# A minibinder on the surface of Thoeris protein ThsB

The surface this binder covers, on the Thoeris ThsB TIR-like domain-containing protein, combines a helix bearing aromatic and charged side chains, the polar loop after it, and a neighbouring patch rich in tryptophan.

Target sequence: MASKKTIFVAFAIEDERQRDFLKGQSLNTKSPFEYIDMSVKEPYDTNWKDRVRTRIKRSDGVIALISKNSLTSSGQKWEIACAKEEGKKVLGIWAYTDDRTNVQGVLTVVWTWKAIEDFIDSL

Starting binder, 63 residues: FKINDENPTIEEIYALFQVLLGVPMPIEDFAEDLDGVLFFIKKYESDPRYRRMKELIEKYMAQ

Modelled complex:
């Protein structure tokens, strides 16, 4: 109870289905984390960066869903950079079984309950 | 692959999950997250493949 943390999820829009799966995990009764609702998924607002920064500031940490799409997503790159600027820990998890893309400056591991739990416990 | 719709196993459901989504979580983690998977599927039920996965999960959990 007292250790449940709020997590911002940084992802490339192409990986939205994988993000939705992670959101499903956060709703599991055993989940160690709460997912921050990202009202800025409607990115046509010129203030989206300010709203994302506010959400990241209020979060306990950031999970980045990593795939080959992360290499070309300016939005996800900005979110990860913002998290570092705000002093938030960032954990990458690979979004797809057959994709082990490395993103410079983002420690990335296999998407497991243990990896997520260990990250949450470190916050 | 073939799935026994009357008595599906977690291994059969996991194989379908990997085909549809390819999330790299191991089968043991998947098996512990079935309620979370069902929440996820609600958004994707218009696809008959996800609807089939939902029905299989529900049958497995009822056993």
């Amino acid at each position: 109870m007292a250790s449940k943390k709020t997590i911002f999820v940084a992802f490339a829009i192409e990986d939205e289905r994988q993000r939705d799966f992670l959101k499903g995990q956060s709703l599991n009764t055993k989940s160690p984390f709460e997912y921050i609702d990202m009202s800025v998924k409607e990115p046509y607002d010129t203030n989206w960066k300010d709203r994302v920064r506010t959400r990241i500031k209020r979060s306990d940490g950031v999970i980045a869903l990593i795939s080959k799409n992360s290499l070309t997503s300016s939005g996800q790159k900005w979110e990860i950079a913002c998290a570092k600027e705000e002093g938030k820990k960032v954990l990458g998890i690979w979004a797809y079984t057959d994709d082990r893309t490395n993103v410079q400056g983002v420690l990335t591991v296999v998407w497991t309950w243990k990896a997520i739990e260990d990250f949450i416990d470190s916050l | 692959f073939k799935i026994n719709d009357e008595n599906p196993t977690i291994e059969e459901i996991y194989a379908l999950f990997q085909v549809l989504l390819g999330v790299p979580m191991p089968i043991e983690d998947f098996a512990e997250d079935l309620d979370g998977v069902l929440f996820f599927i609600k958004k994707y039920e218009s696809d008959p493949r996800y609807r089939r996965m939902k029905e299989l999960i529900e049958k497995y959990m009822a056993q």

All structures and binding outcomes here are computed predictions, with no experiment behind them. Each candidate makes one replacement in the reference, the best design so far.

## The binder's loop and second helix

Would p.Pro24Leu, at a loop proline nestled against target Trp94, Ala95, Tyr96, Thr97 and Trp111, make a stronger or a weaker binder? Much weaker, the prediction suggests. No reliable bound arrangement emerges. Proline's compact ring probably both fits this patch and holds the loop in shape.

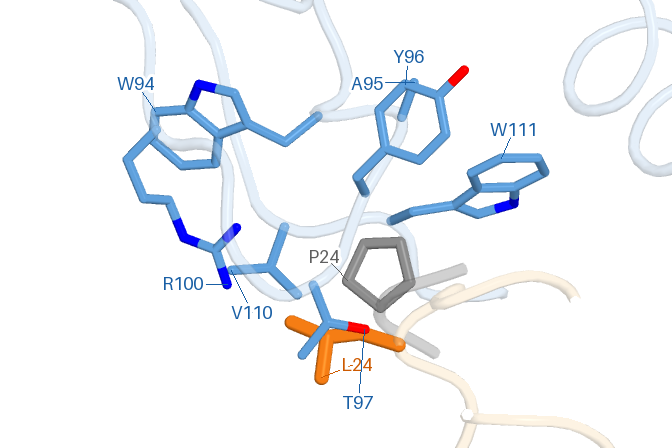
The p.Pro24Leu site near target Trp94, Tyr96 and Trp111, with the old side chain gray, the new one orange and target residues blue. Only one of the repeated predictions is pictured each time, with dashes for its possible hydrogen bonds; the text goes by what most predictions agree on, which may be fewer bonds.

Would binding be better or worse after p.Val37Leu, where helix 2 rests on target Phe21? Worse, as modelled. Leucine still meets the ring, but binder Leu21 loses its contact with it, so the longer side chain may disturb the shared packing.

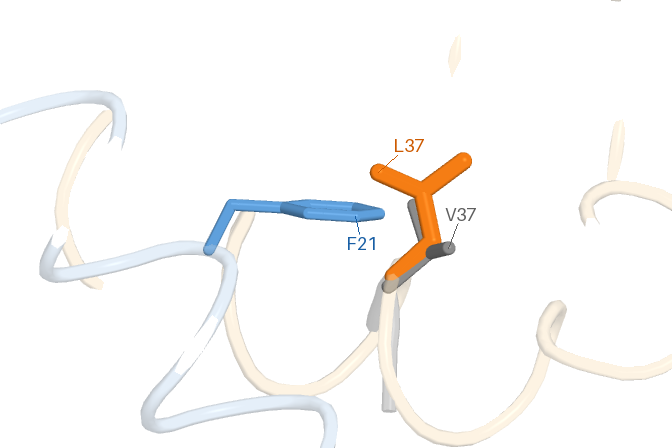
The p.Val37Leu site beside target Phe21.

Is the binder improved by p.Met25Glu, at a loop residue that also leans on target Phe21? It appears not; predicted binding worsens. Glutamate keeps that contact and adds a hydrogen bond to target Gln25. Placing a polar group against an aromatic surface may cost more than the bond repays.

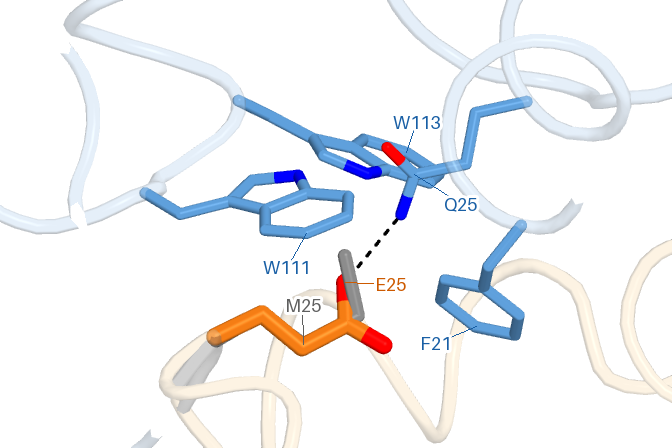
The p.Met25Glu site with target Phe21, Gln25, Trp111 and Trp113.

Does the binder bind better with p.Asp35Glu, where a helix 2 aspartate only grazes target Asn28 and Thr29? Yes, predicted binding improves. Glutamate packs against target Asn28 and hydrogen-bonds to both the backbone and side chain of target Thr29. One extra methylene seems to bring the carboxylate within reach, and this candidate becomes the reference.

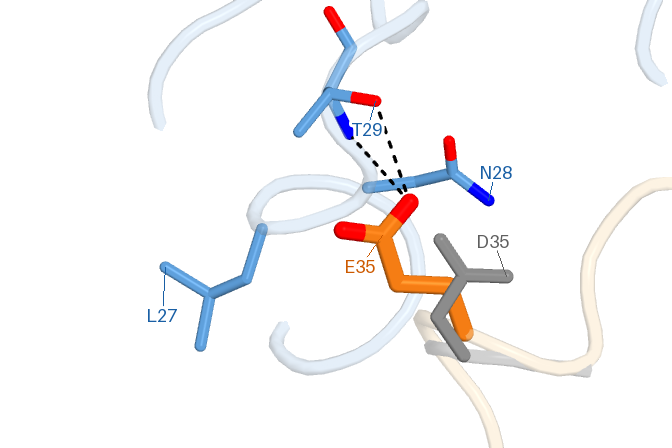
The p.Asp35Glu site beside target Leu27, Asn28 and Thr29.

## Contacts with target Arg17 and Thr29

Is complex formation favoured or disfavoured by p.Tyr50Ala, at a helix 3 tyrosine hydrogen-bonded to target Arg17? Strongly disfavoured, by prediction. Alanine makes no lasting target contact, and distant interactions go too, including binder Lys43's salt bridge with target Glu16. The tyrosine may help position the whole binder.

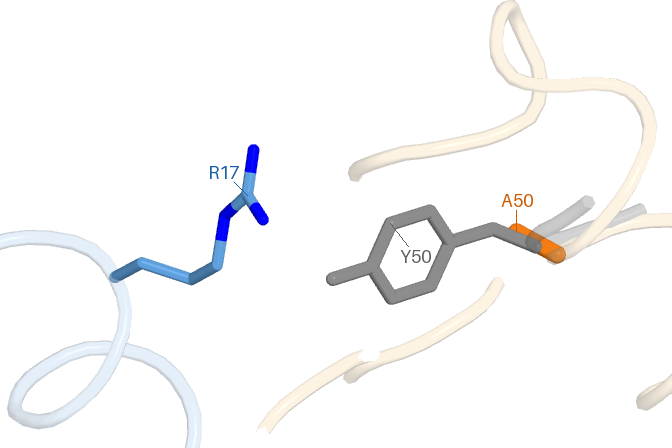
The p.Tyr50Ala site near target Arg17.

Would p.Glu35Val, replacing the glutamate that holds target Asn28 and Thr29, give a stronger or a weaker binder? Weaker, the model indicates. Valine merely brushes target Asn28, and its side chain cannot hydrogen-bond, which probably accounts for the decline.

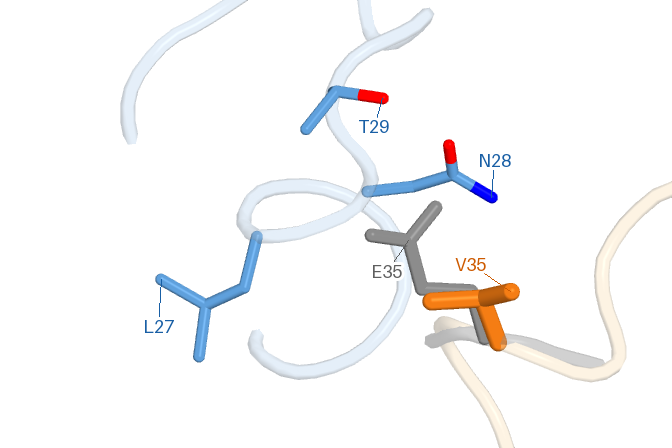
The p.Glu35Val site with target Leu27, Asn28 and Thr29.

## Along the target's helix

Binder Val23 lies in the loop against target Phe21 and Trp111, its backbone bonded to target Thr97. Would binding be better or worse after p.Val23Phe? Far worse, in the prediction. The binder finds no convincing placement, plausibly because a phenyl ring is too large for the space between these aromatics.

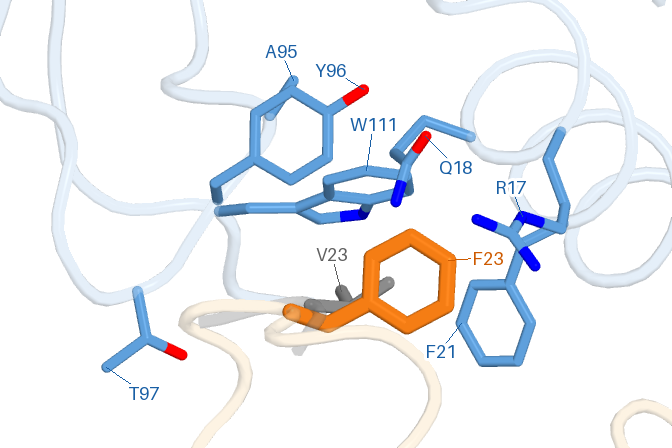
The p.Val23Phe site among target Phe21, Thr97 and Trp111.

Is the binder improved by p.Gly36Trp, where helix 2 passes lightly over target Gly24, Gln25 and Asn28? It appears not; predicted binding falls sharply. The complex cannot be modelled with confidence. Glycine's sparse contacts probably mark a close approach with no room for an indole.

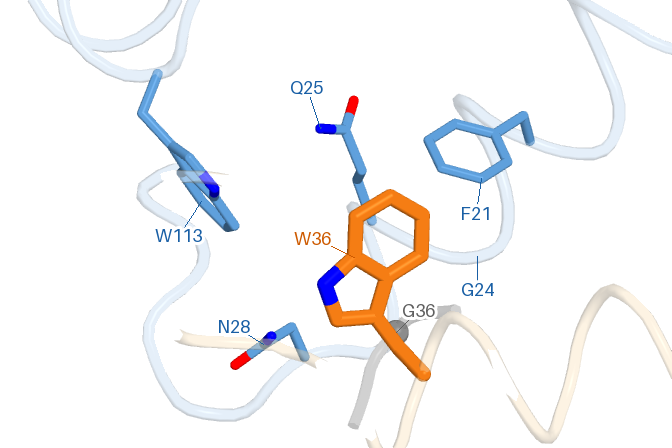
The p.Gly36Trp site facing target Gly24, Gln25 and Asn28.

Binder Leu21, in helix 1, sits against target Arg17 and Phe21, with a backbone hydrogen bond to target Gln18. Does the binder bind better with p.Leu21Trp? No, it is predicted to bind much worse. Tryptophan retains these contacts, but binder Gln18 and Val23 lose their hydrogen bonds to target Thr97, and binder Pro24 leaves target Trp94. The added bulk seems to displace the neighbouring loop.

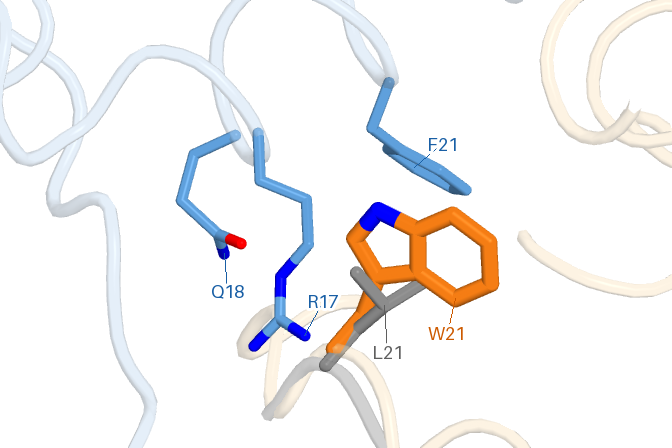
The p.Leu21Trp site with target Arg17, Gln18 and Phe21.

Is complex formation favoured or disfavoured by p.Tyr44Leu, at a helix 2 tyrosine that lies against target Arg17 and Asp20 and hydrogen-bonds to the latter? Heavily disfavoured, as computed. Leucine scarcely reaches target Arg17, and binder Glu35 loses its bonds to target Thr29. Tyrosine's ring and hydroxyl probably anchor this end of the helix.

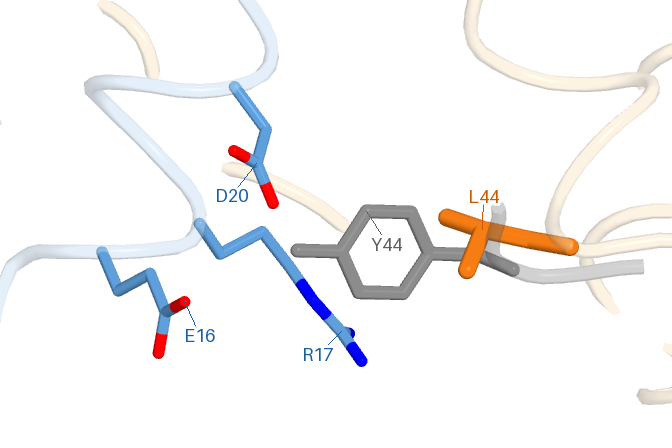
The p.Tyr44Leu site near target Glu16, Arg17 and Asp20.

## Target Leu27, Asn28 and the Arg17 side

Would p.Phe39Leu, where helix 2 meets target Leu27, make a stronger or a weaker binder? Weaker, according to the prediction. Leucine keeps the contact, while binder Glu35 loses its bond to the backbone of target Thr29. A small shift in the helix may be responsible.

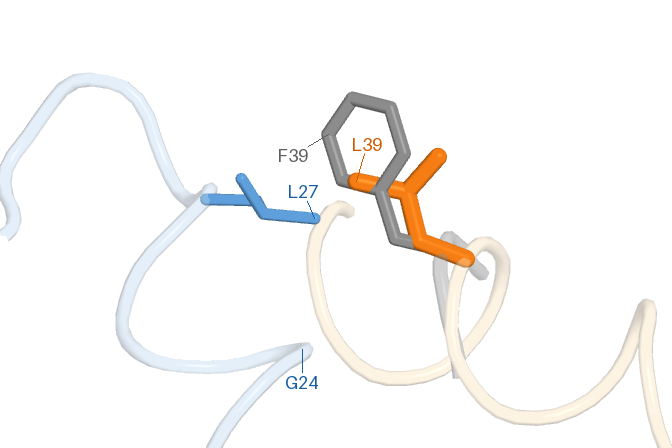
The p.Phe39Leu site beside target Gly24 and Leu27.

Binder Asp33, in helix 2, touches target Gln25 and Trp113 and hydrogen-bonds to target Asn28. Would binding be better or worse after p.Asp33Asn? Better, as modelled. Asparagine preserves these contacts, and binder Met25 now also reaches target Trp111. A neutral amide may be easier to bury here than a carboxylate. This candidate becomes the reference, carrying Glu35 with it.

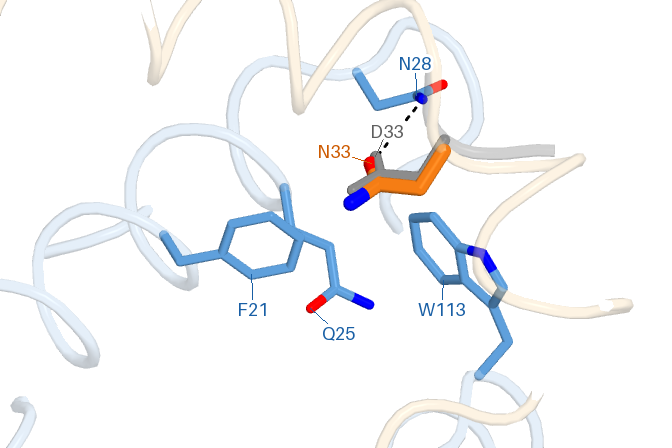
The p.Asp33Asn site with target Gln25, Asn28 and Trp113.

Is the binder improved by p.Tyr50Gly, which removes the side chain bonded to target Arg17? It appears not; predicted binding is far poorer. No dependable complex is obtained. As with alanine, losing the tyrosine is the likely cause, and glycine may also loosen helix 3.

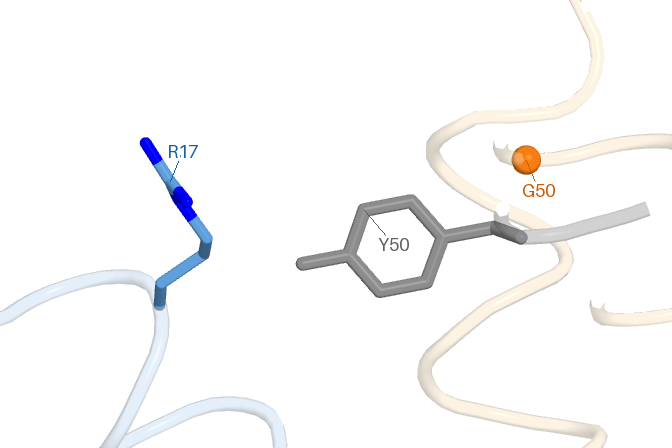
The p.Tyr50Gly site near target Arg17.

Does the binder bind better with p.Glu35Leu, in place of the glutamate engaging target Asn28 and Thr29? No, modelled binding is worse. Leucine makes only glancing contact with target Asn28, and binder Met25 slips off target Trp111. Alongside aspartate and valine, this suggests that the position needs both reach and polarity.

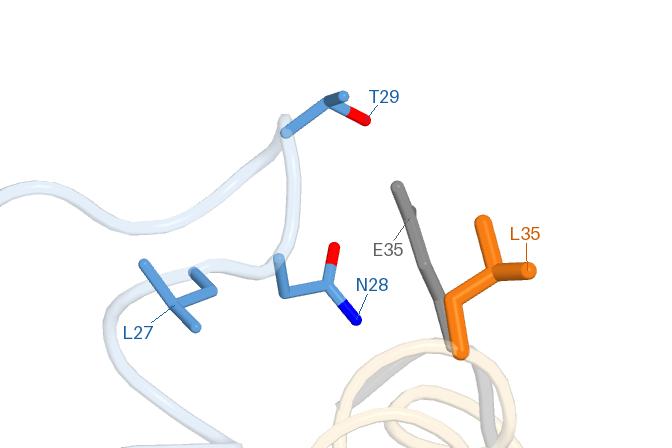
The p.Glu35Leu site beside target Leu27, Asn28 and Thr29.

Is complex formation favoured or disfavoured by p.Phe39Asn, at the ring resting on target Leu27? Neither; it is predicted to be about the same, so the reference keeps phenylalanine. Asparagine also packs against target Leu27, so a ring seems dispensable. The contacts do not clearly explain why leucine fared worse.

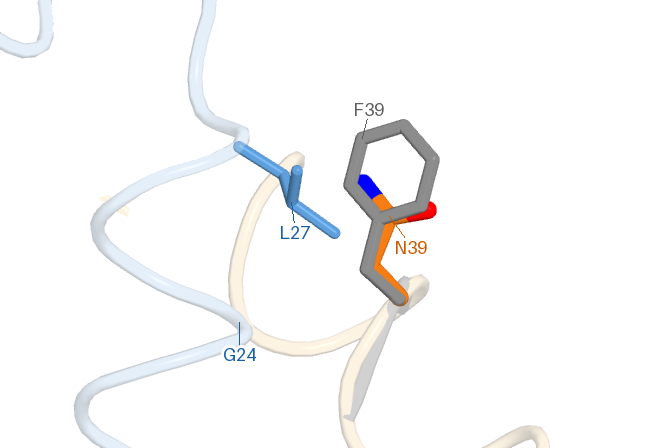
The p.Phe39Asn site with target Gly24 and Leu27.

Would p.Met25Gln, at the methionine now spanning target Phe21 and Trp111, give a stronger or a weaker binder? Much weaker, the model suggests. Glutamine keeps target Phe21 and bonds to target Gln25, but lets go of target Trp111, while binder Tyr50 loses its bond to target Arg17. Since glutamate also did poorly, this site seems to prefer a nonpolar side chain.

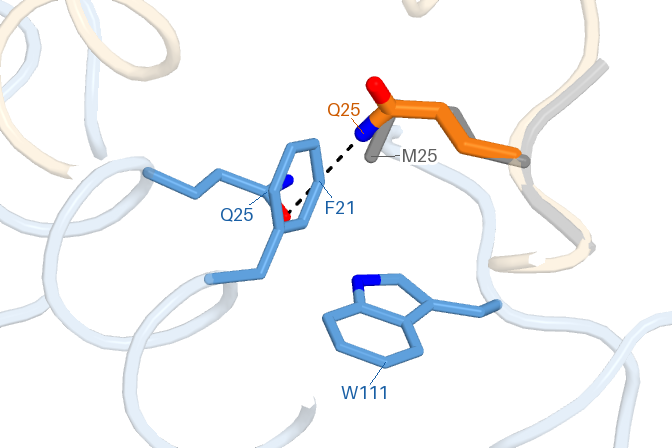
The p.Met25Gln site among target Phe21, Gln25 and Trp111.

Would binding be better or worse after p.Leu20Tyr, at a helix 1 leucine just skimming target Arg17? Worse, by prediction. Tyrosine is equally peripheral, and binder Leu21 gains packing against target Gln18. These contacts leave the decline unexplained.

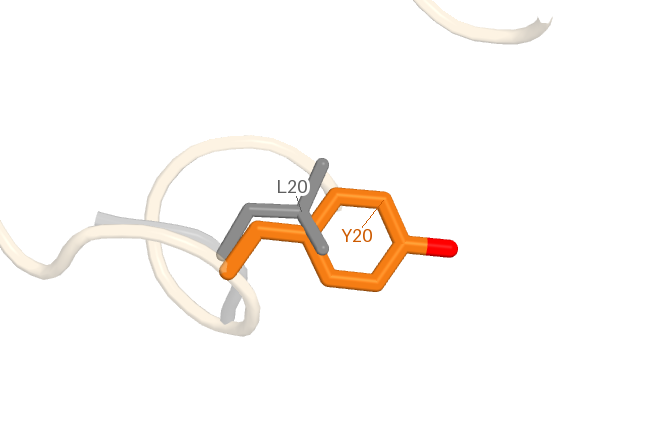
The p.Leu20Tyr site, with no target residue near enough to be drawn.

## The resulting interface

The best design combines p.Asp35Glu and p.Asp33Asn. It is predicted to bind far better than the starting binder, with a confidently modelled interface.

Final binder: FKINDENPTIEEIYALFQVLLGVPMPIEDFAENLEGVLFFIKKYESDPRYRRMKELIEKYMAQ

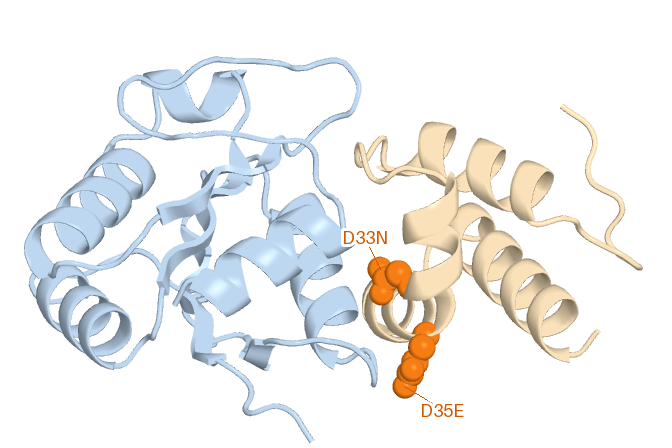
The whole final complex, with the target pale blue, the binder pale orange and side chains that differ from the start as orange spheres.

## What this target wants

The predictions favour closely fitted nonpolar residues over the aromatic patch: binder Leu21, Val23, Met25 and Val37 around target Phe21, and binder Pro24 against target Trp94 to Thr97 and Trp111. Binder Phe17 and Phe40 also cover target Phe21, though neither was varied.

Around that core, they favour polar groups with the right reach: binder Tyr44 and Tyr50 for target Asp20 and Arg17, a neutral Asn33 beside target Asn28 and Trp113, and Glu35 extending to target Thr29. Binder position 39 accepts phenylalanine or asparagine, but does less well with leucine.

They argue against extra bulk at binder positions 20, 21, 23, 36 and 37, against replacing Pro24 with leucine or shortening either tyrosine, and against a polar residue at 25 or a nonpolar one at 35.